How can a small helical protein cover exposed aromatic and aliphatic side chains while also satisfying the amide, acidic and basic groups around them? That is the problem posed by this site on a bacterial DUF3795 domain-containing protein.

Target sequence: MLFTPEMVAPCGLDCSLCAQAQLKDGPCPGCKKDDDNKPYFCAVLCEIINCEKRIQSGYAYCDECPDFPCEHVMEKETRYTSAYPRRESPLENLQIIRELGMDEFLRQEREQWTCKSCGGPISVHTGVCSACGGK

Starting minibinder, 77 residues: GSSEEEEAKKHIEKLKERFKEESKEAVKLLDDMKKAVEEEDAKKYRETYNEFLKEYGRELLESEELMKLWDYTFLIN

All structures here are computed, and each effect on binding is a judgment from a model's scoring of the interface, not a measurement.

At the start, the binder's helix 3 lies against target Tyr40, Phe41 and Leu45, while helix 4 reaches target Gln20, Tyr84 and His125. Each variant is made from the parent, the best design so far, and compared with it. Substitutions are always in the binder.

What does T73S do in helix 4?

Result: Predicted binding is weaker, and the parent stays. Serine keeps threonine's hydrogen bond to target Gln20, but binder Met67 and Trp70 lose their packing against target Phe41, and binder Arg46 leaves target Gln20. Removing the methyl may shift how the helix sits.

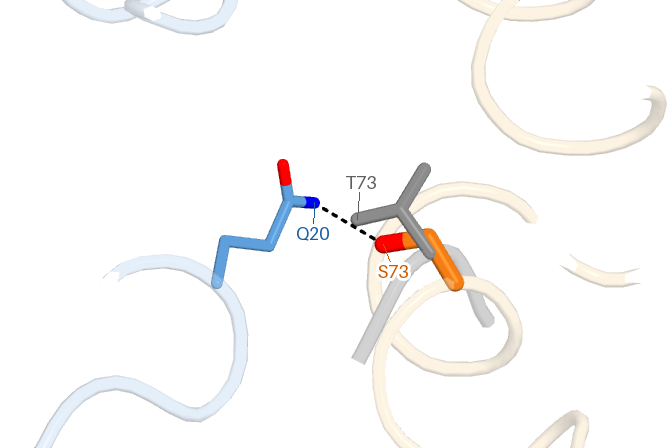
T73S beside target Gln20, with the old side chain gray, the new one orange and the target blue. Dashes in these pictures mark polar contacts in a single prediction; some don't hold up in repeat predictions, and the text doesn't count them.

How does E62K, a charge reversal in the loop between helices 3 and 4, fare?

Result: It comes out ahead in the prediction and becomes the parent. Glutamate had no stable partner, whereas lysine forms a salt bridge with target Glu75. Complementary charge probably explains the gain.

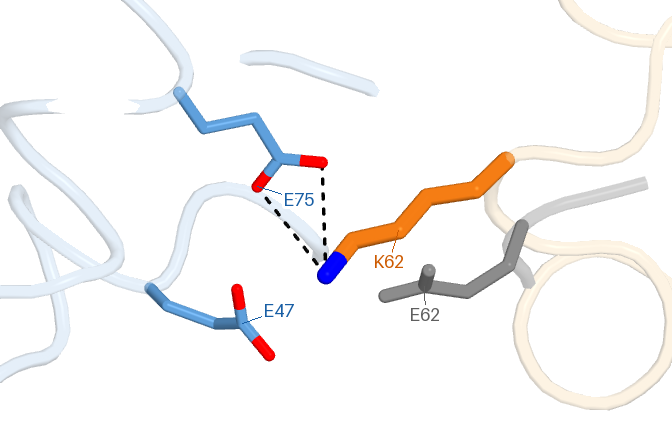
E62K with target Glu47 and Glu75.

What follows from R46Y/N50V/K54F in helix 3?

Result: The variant greatly underperforms in silico and cannot be placed reliably on the target. In the parent, Arg46 rests on target Leu23, Asn50 hydrogen-bonds to the backbone of target Tyr40, and Lys54 lies against that tyrosine. Valine's side chain cannot make the hydrogen bond, though any of the three substitutions could be responsible.

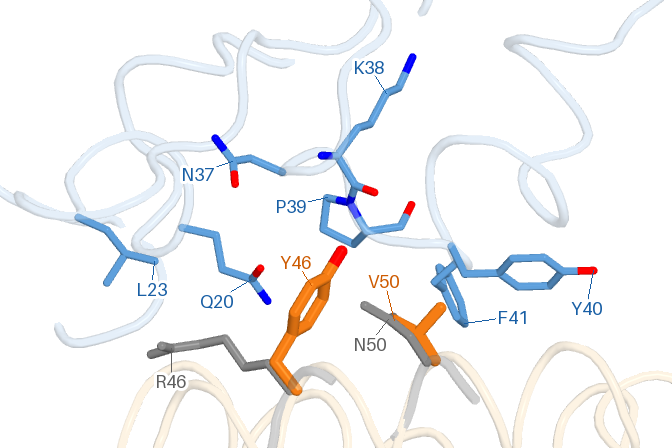
R46Y and N50V laid onto the parent's pose, near target Gln20, Leu23 and Tyr40.

What if helix 3 takes R46Q/K54R instead?

Result: This is far inferior by the score. Arg54 still lies against target Tyr40, but Gln46 gives up target Leu23 and only grazes target Gln20. Hydrogen bonds to target Tyr40 and Gln20 disappear, as does the salt bridge from binder Lys62, suggesting a disturbance across the interface.

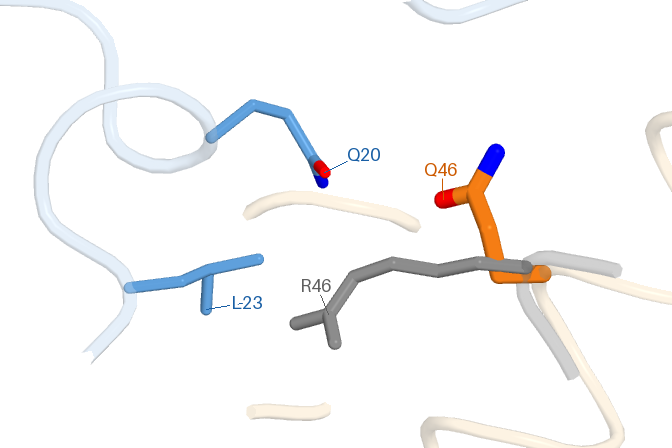
R46Q with target Gln20 and Leu23.

What is the effect of F19Y/V27I, in helices 1 and 2?

Result: Predicted binding is stronger, and both substitutions are carried forward. Neither position holds a lasting contact with the target before or after, so the contacts do not explain the gain.

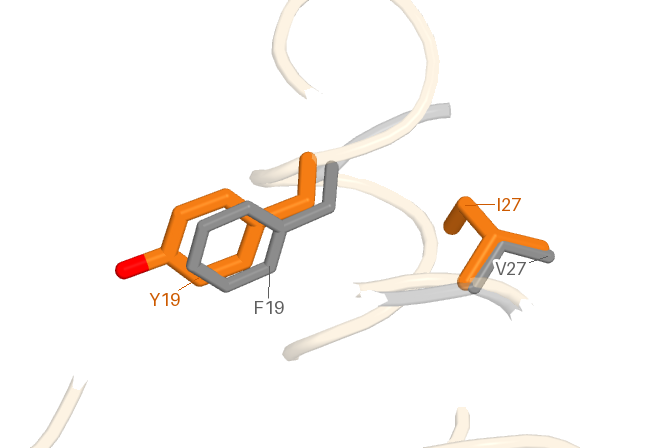
F19Y and V27I, with no target residue near enough to draw.

How does E21D/Y49L/T73S compare?

Result: It outperforms the parent in silico and replaces it. Loop position 21 stays clear of the target, Leu49 in helix 3 drops tyrosine's faint contact with target Phe41, and Ser73 keeps the bond to target Gln20. Binder Leu66 now settles on that phenylalanine, while binder Leu61 leaves target Leu45. Since T73S alone was unfavorable earlier, the gain probably comes from its companions or the changed context.

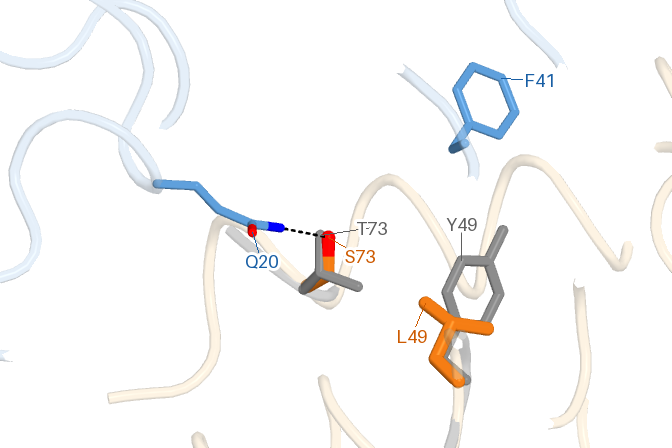
T73S and Y49L with target Gln20 and Phe41.

What happens with R46V/F74S/L75M, spanning helices 3 and 4?

Result: The variant comes out far behind in the prediction. Binder Phe74 fitted against target Cys18, Ala19, Gln20 and His125, and serine retains only the histidine. Val46 loses arginine's contacts with target Gln20 and Leu23, while position 75 remains peripheral. The missing ring is a plausible cause, but is not tested alone.

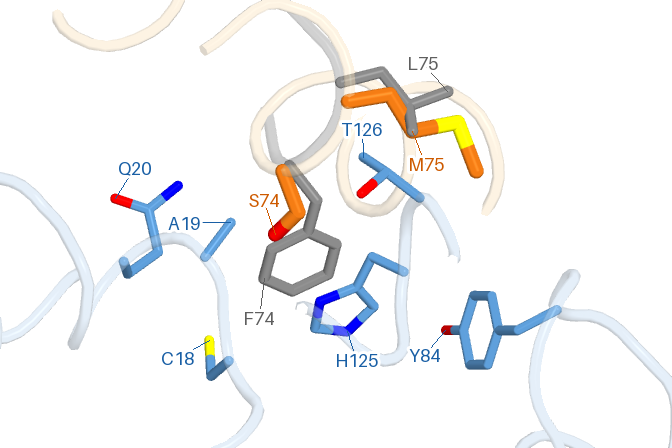
F74S and L75M with target Cys18, Ala19, Gln20 and His125.

Where does N50Y/L53V/D71Y leave the design?

Result: Predicted binding is much weaker, with no dependable bound arrangement. In the parent, Asn50 bonds to the backbone of target Tyr40, Leu53 nestles among target Tyr40, Phe41 and Leu45, and Asp71 pairs with target Arg79 and hydrogen-bonds to target Tyr84. Bulky rings may disrupt those polar links, and valine may be too short for the hydrophobic patch.

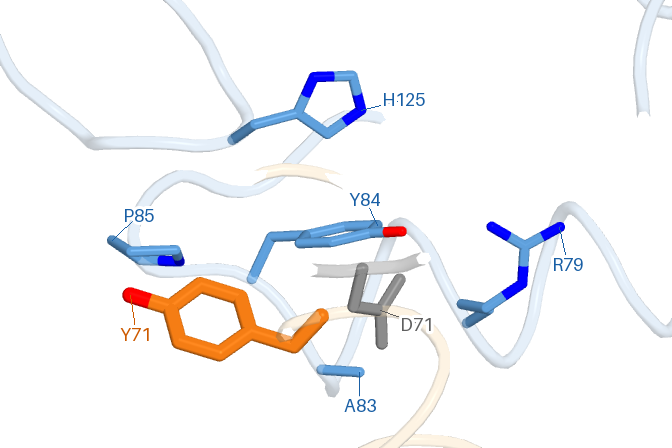
D71Y with target Arg79, Tyr84 and His125.

What does R46P/L61V/K62H do to helix 3 and the following loop?

Result: It is inferior by the score. Pro46 loses target Gln20 and Leu23, and Val61 only skims target Glu47, where leucine had packed. The parent's Lys62 by now forms its salt bridge with that glutamate, and histidine offers a hydrogen bond instead. Reduced packing and weaker charge pairing may both contribute.

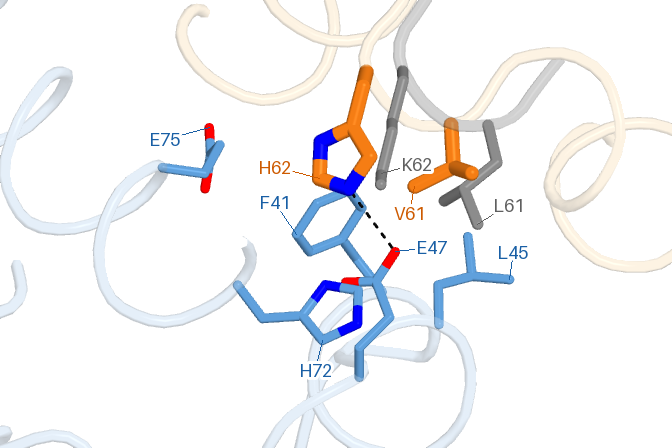
K62H and L61V with target Phe41, Glu47 and Glu75.

How does helix 4 respond to L66D/S73N?

Result: The variant underperforms heavily in silico. Asn73 preserves the hydrogen bond to target Gln20, but Asp66 abandons target Phe41. Binder Leu53 also loses target Leu45, and binder Lys62 its salt bridge. A carboxylate is probably a poor replacement for leucine beside an aromatic ring, although Asn73 may share the blame.

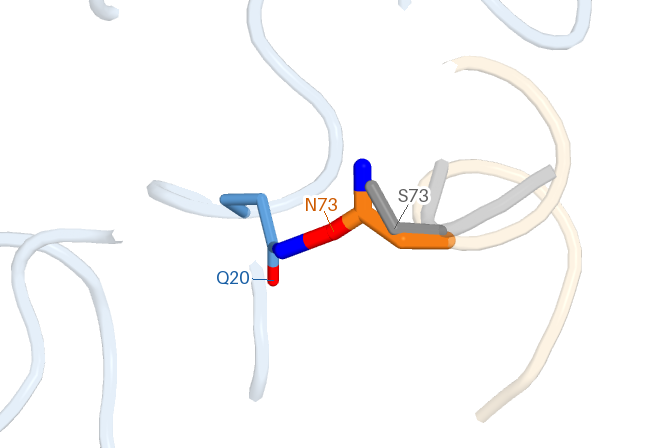
S73N with target Gln20.

What comes of R58K in helix 3?

Result: Predicted binding is essentially unchanged, so the parent keeps arginine. Both side chains merely brush target Val44 and Leu45, which may be why either serves.

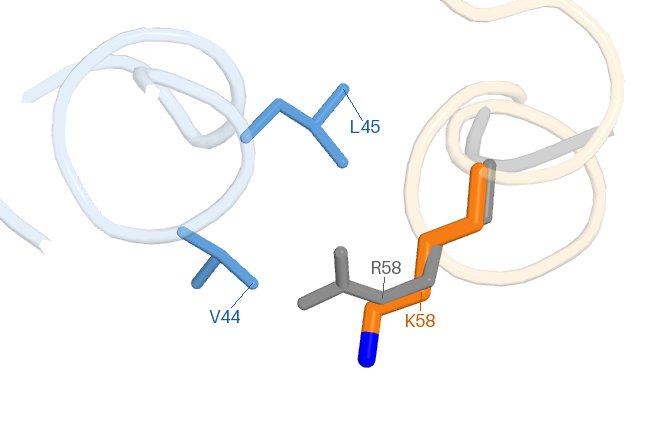
R58K with target Val44 and Leu45.

And G57P, one position earlier?

Result: It falls far behind in the prediction. Glycine's slight contact with target Leu45 vanishes, and binder Leu66 and Met67 part from target Phe41 and Arg79, respectively. Proline lacks the amide hydrogen that a helix uses, so it may distort helix 3 and displace helix 4.

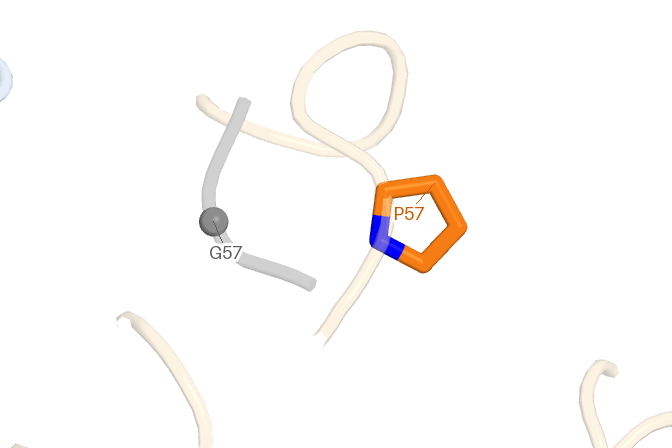
G57P, with the parent laid onto the new pose and no target residue close enough to draw.

What does L53I/L61Y change?

Result: Predicted binding is weaker. Tyr61 adds packing against target Phe41 and Leu45, plus hydrogen bonds to target Glu47 and the Leu45 backbone. However, Ile53 no longer reaches that leucine, and binder Leu66 and Met67 lose target Phe41 and Arg79. The new loop contacts apparently fail to repay the lost helix packing.

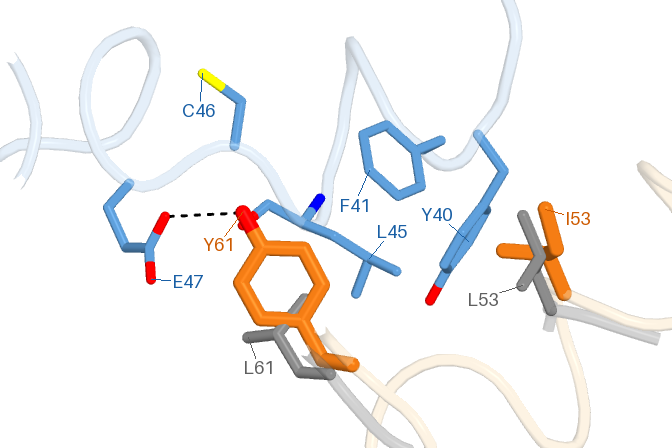
L61Y and L53I with target Tyr40, Phe41, Leu45 and Glu47.

How does R46S/L66Y/F74S turn out?

Result: It is much inferior by the score, and its position on the target is uncertain. Serines replace two large side chains that flanked target Gln20, while tyrosine adds bulk where leucine met target Phe41. Lost coverage or crowding could be the cause.

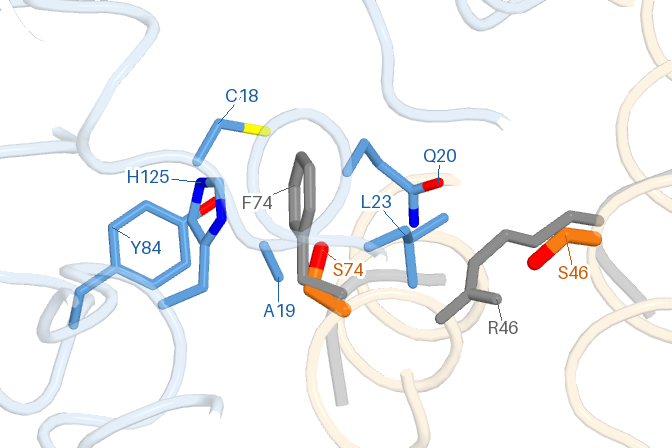
F74S and R46S with target Cys18, Gln20, Leu23 and His125.

What about W70T/D71Y/F74H, all in helix 4?

Result: This variant underperforms by a wide margin in silico. Thr70 loses tryptophan's hold on target Pro39, Phe41 and Cys42, and His74 misses target Cys18 and Ala19. Tyr71 bonds to the backbone of target His125 but forfeits the salt bridge to target Arg79. Losses of nonpolar surface and charge pairing likely combine.

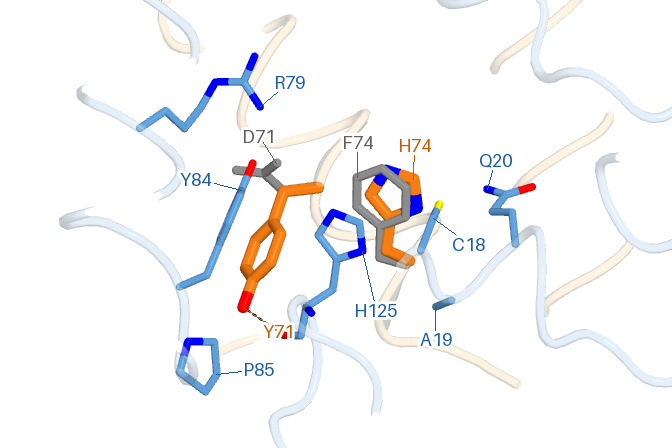
F74H and D71Y with target Gln20, Arg79, Tyr84 and His125.

What does K54R do by itself?

Result: It comes out about level in the prediction, and the parent stays. Arginine lies against target Tyr40 as lysine did. This points to R46Q as the costly half of R46Q/K54R, although the parent has changed since then.

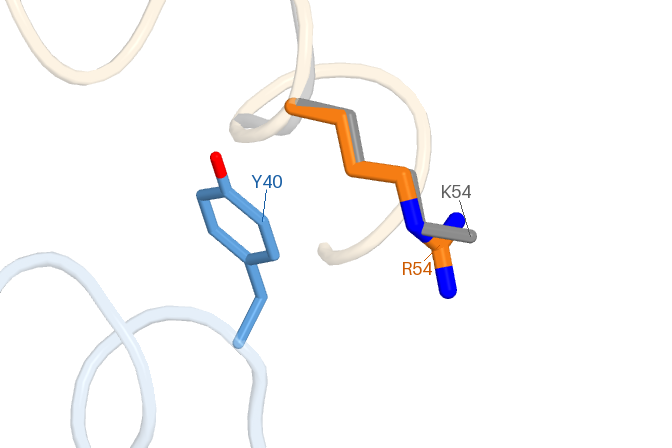
K54R with target Tyr40.

The best design carries F19Y/E21D/V27I/Y49L/E62K/T73S. Its interface is confidently modelled, and its predicted binding is far stronger than that of the start.

Final sequence: GSSEEEEAKKHIEKLKERYKDESKEAIKLLDDMKKAVEEEDAKKYRETLNEFLKEYGRELLKSEELMKLWDYSFLIN

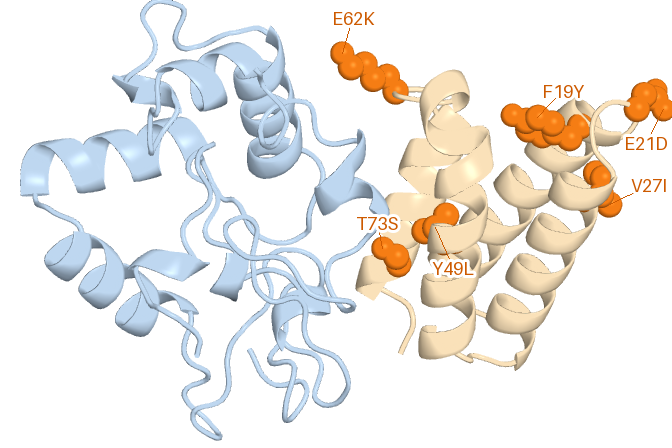
The final complex, with the target pale blue, the binder pale orange and side chains that differ from the start as orange spheres.

The predictions favor a hydrophobic center, with binder Leu53, Leu66, Met67 and Trp70 around target Phe41, and the ring of binder Phe74 against target Cys18, Ala19, Gln20 and His125. They also favor long side chains nearby: binder Arg46 across target Gln20 and Leu23, and lysine or arginine at binder position 54 against target Tyr40.

Polar partners complete the modelled fit. Binder Asn50 bonds to the backbone of target Tyr40, binder Ser73 to target Gln20, and binder Asp71 to target Arg79 and Tyr84. Binder position 62 does best with a positive charge near target Glu47 and Glu75, a preference supported by a single substitution, whereas most others rest on combined changes.

The predictions disfavor variants that put proline in helix 3, shrink the aromatics of helix 4, shorten binder Arg46, replace binder Asn50 or Asp71, or put an acidic residue at binder position 66.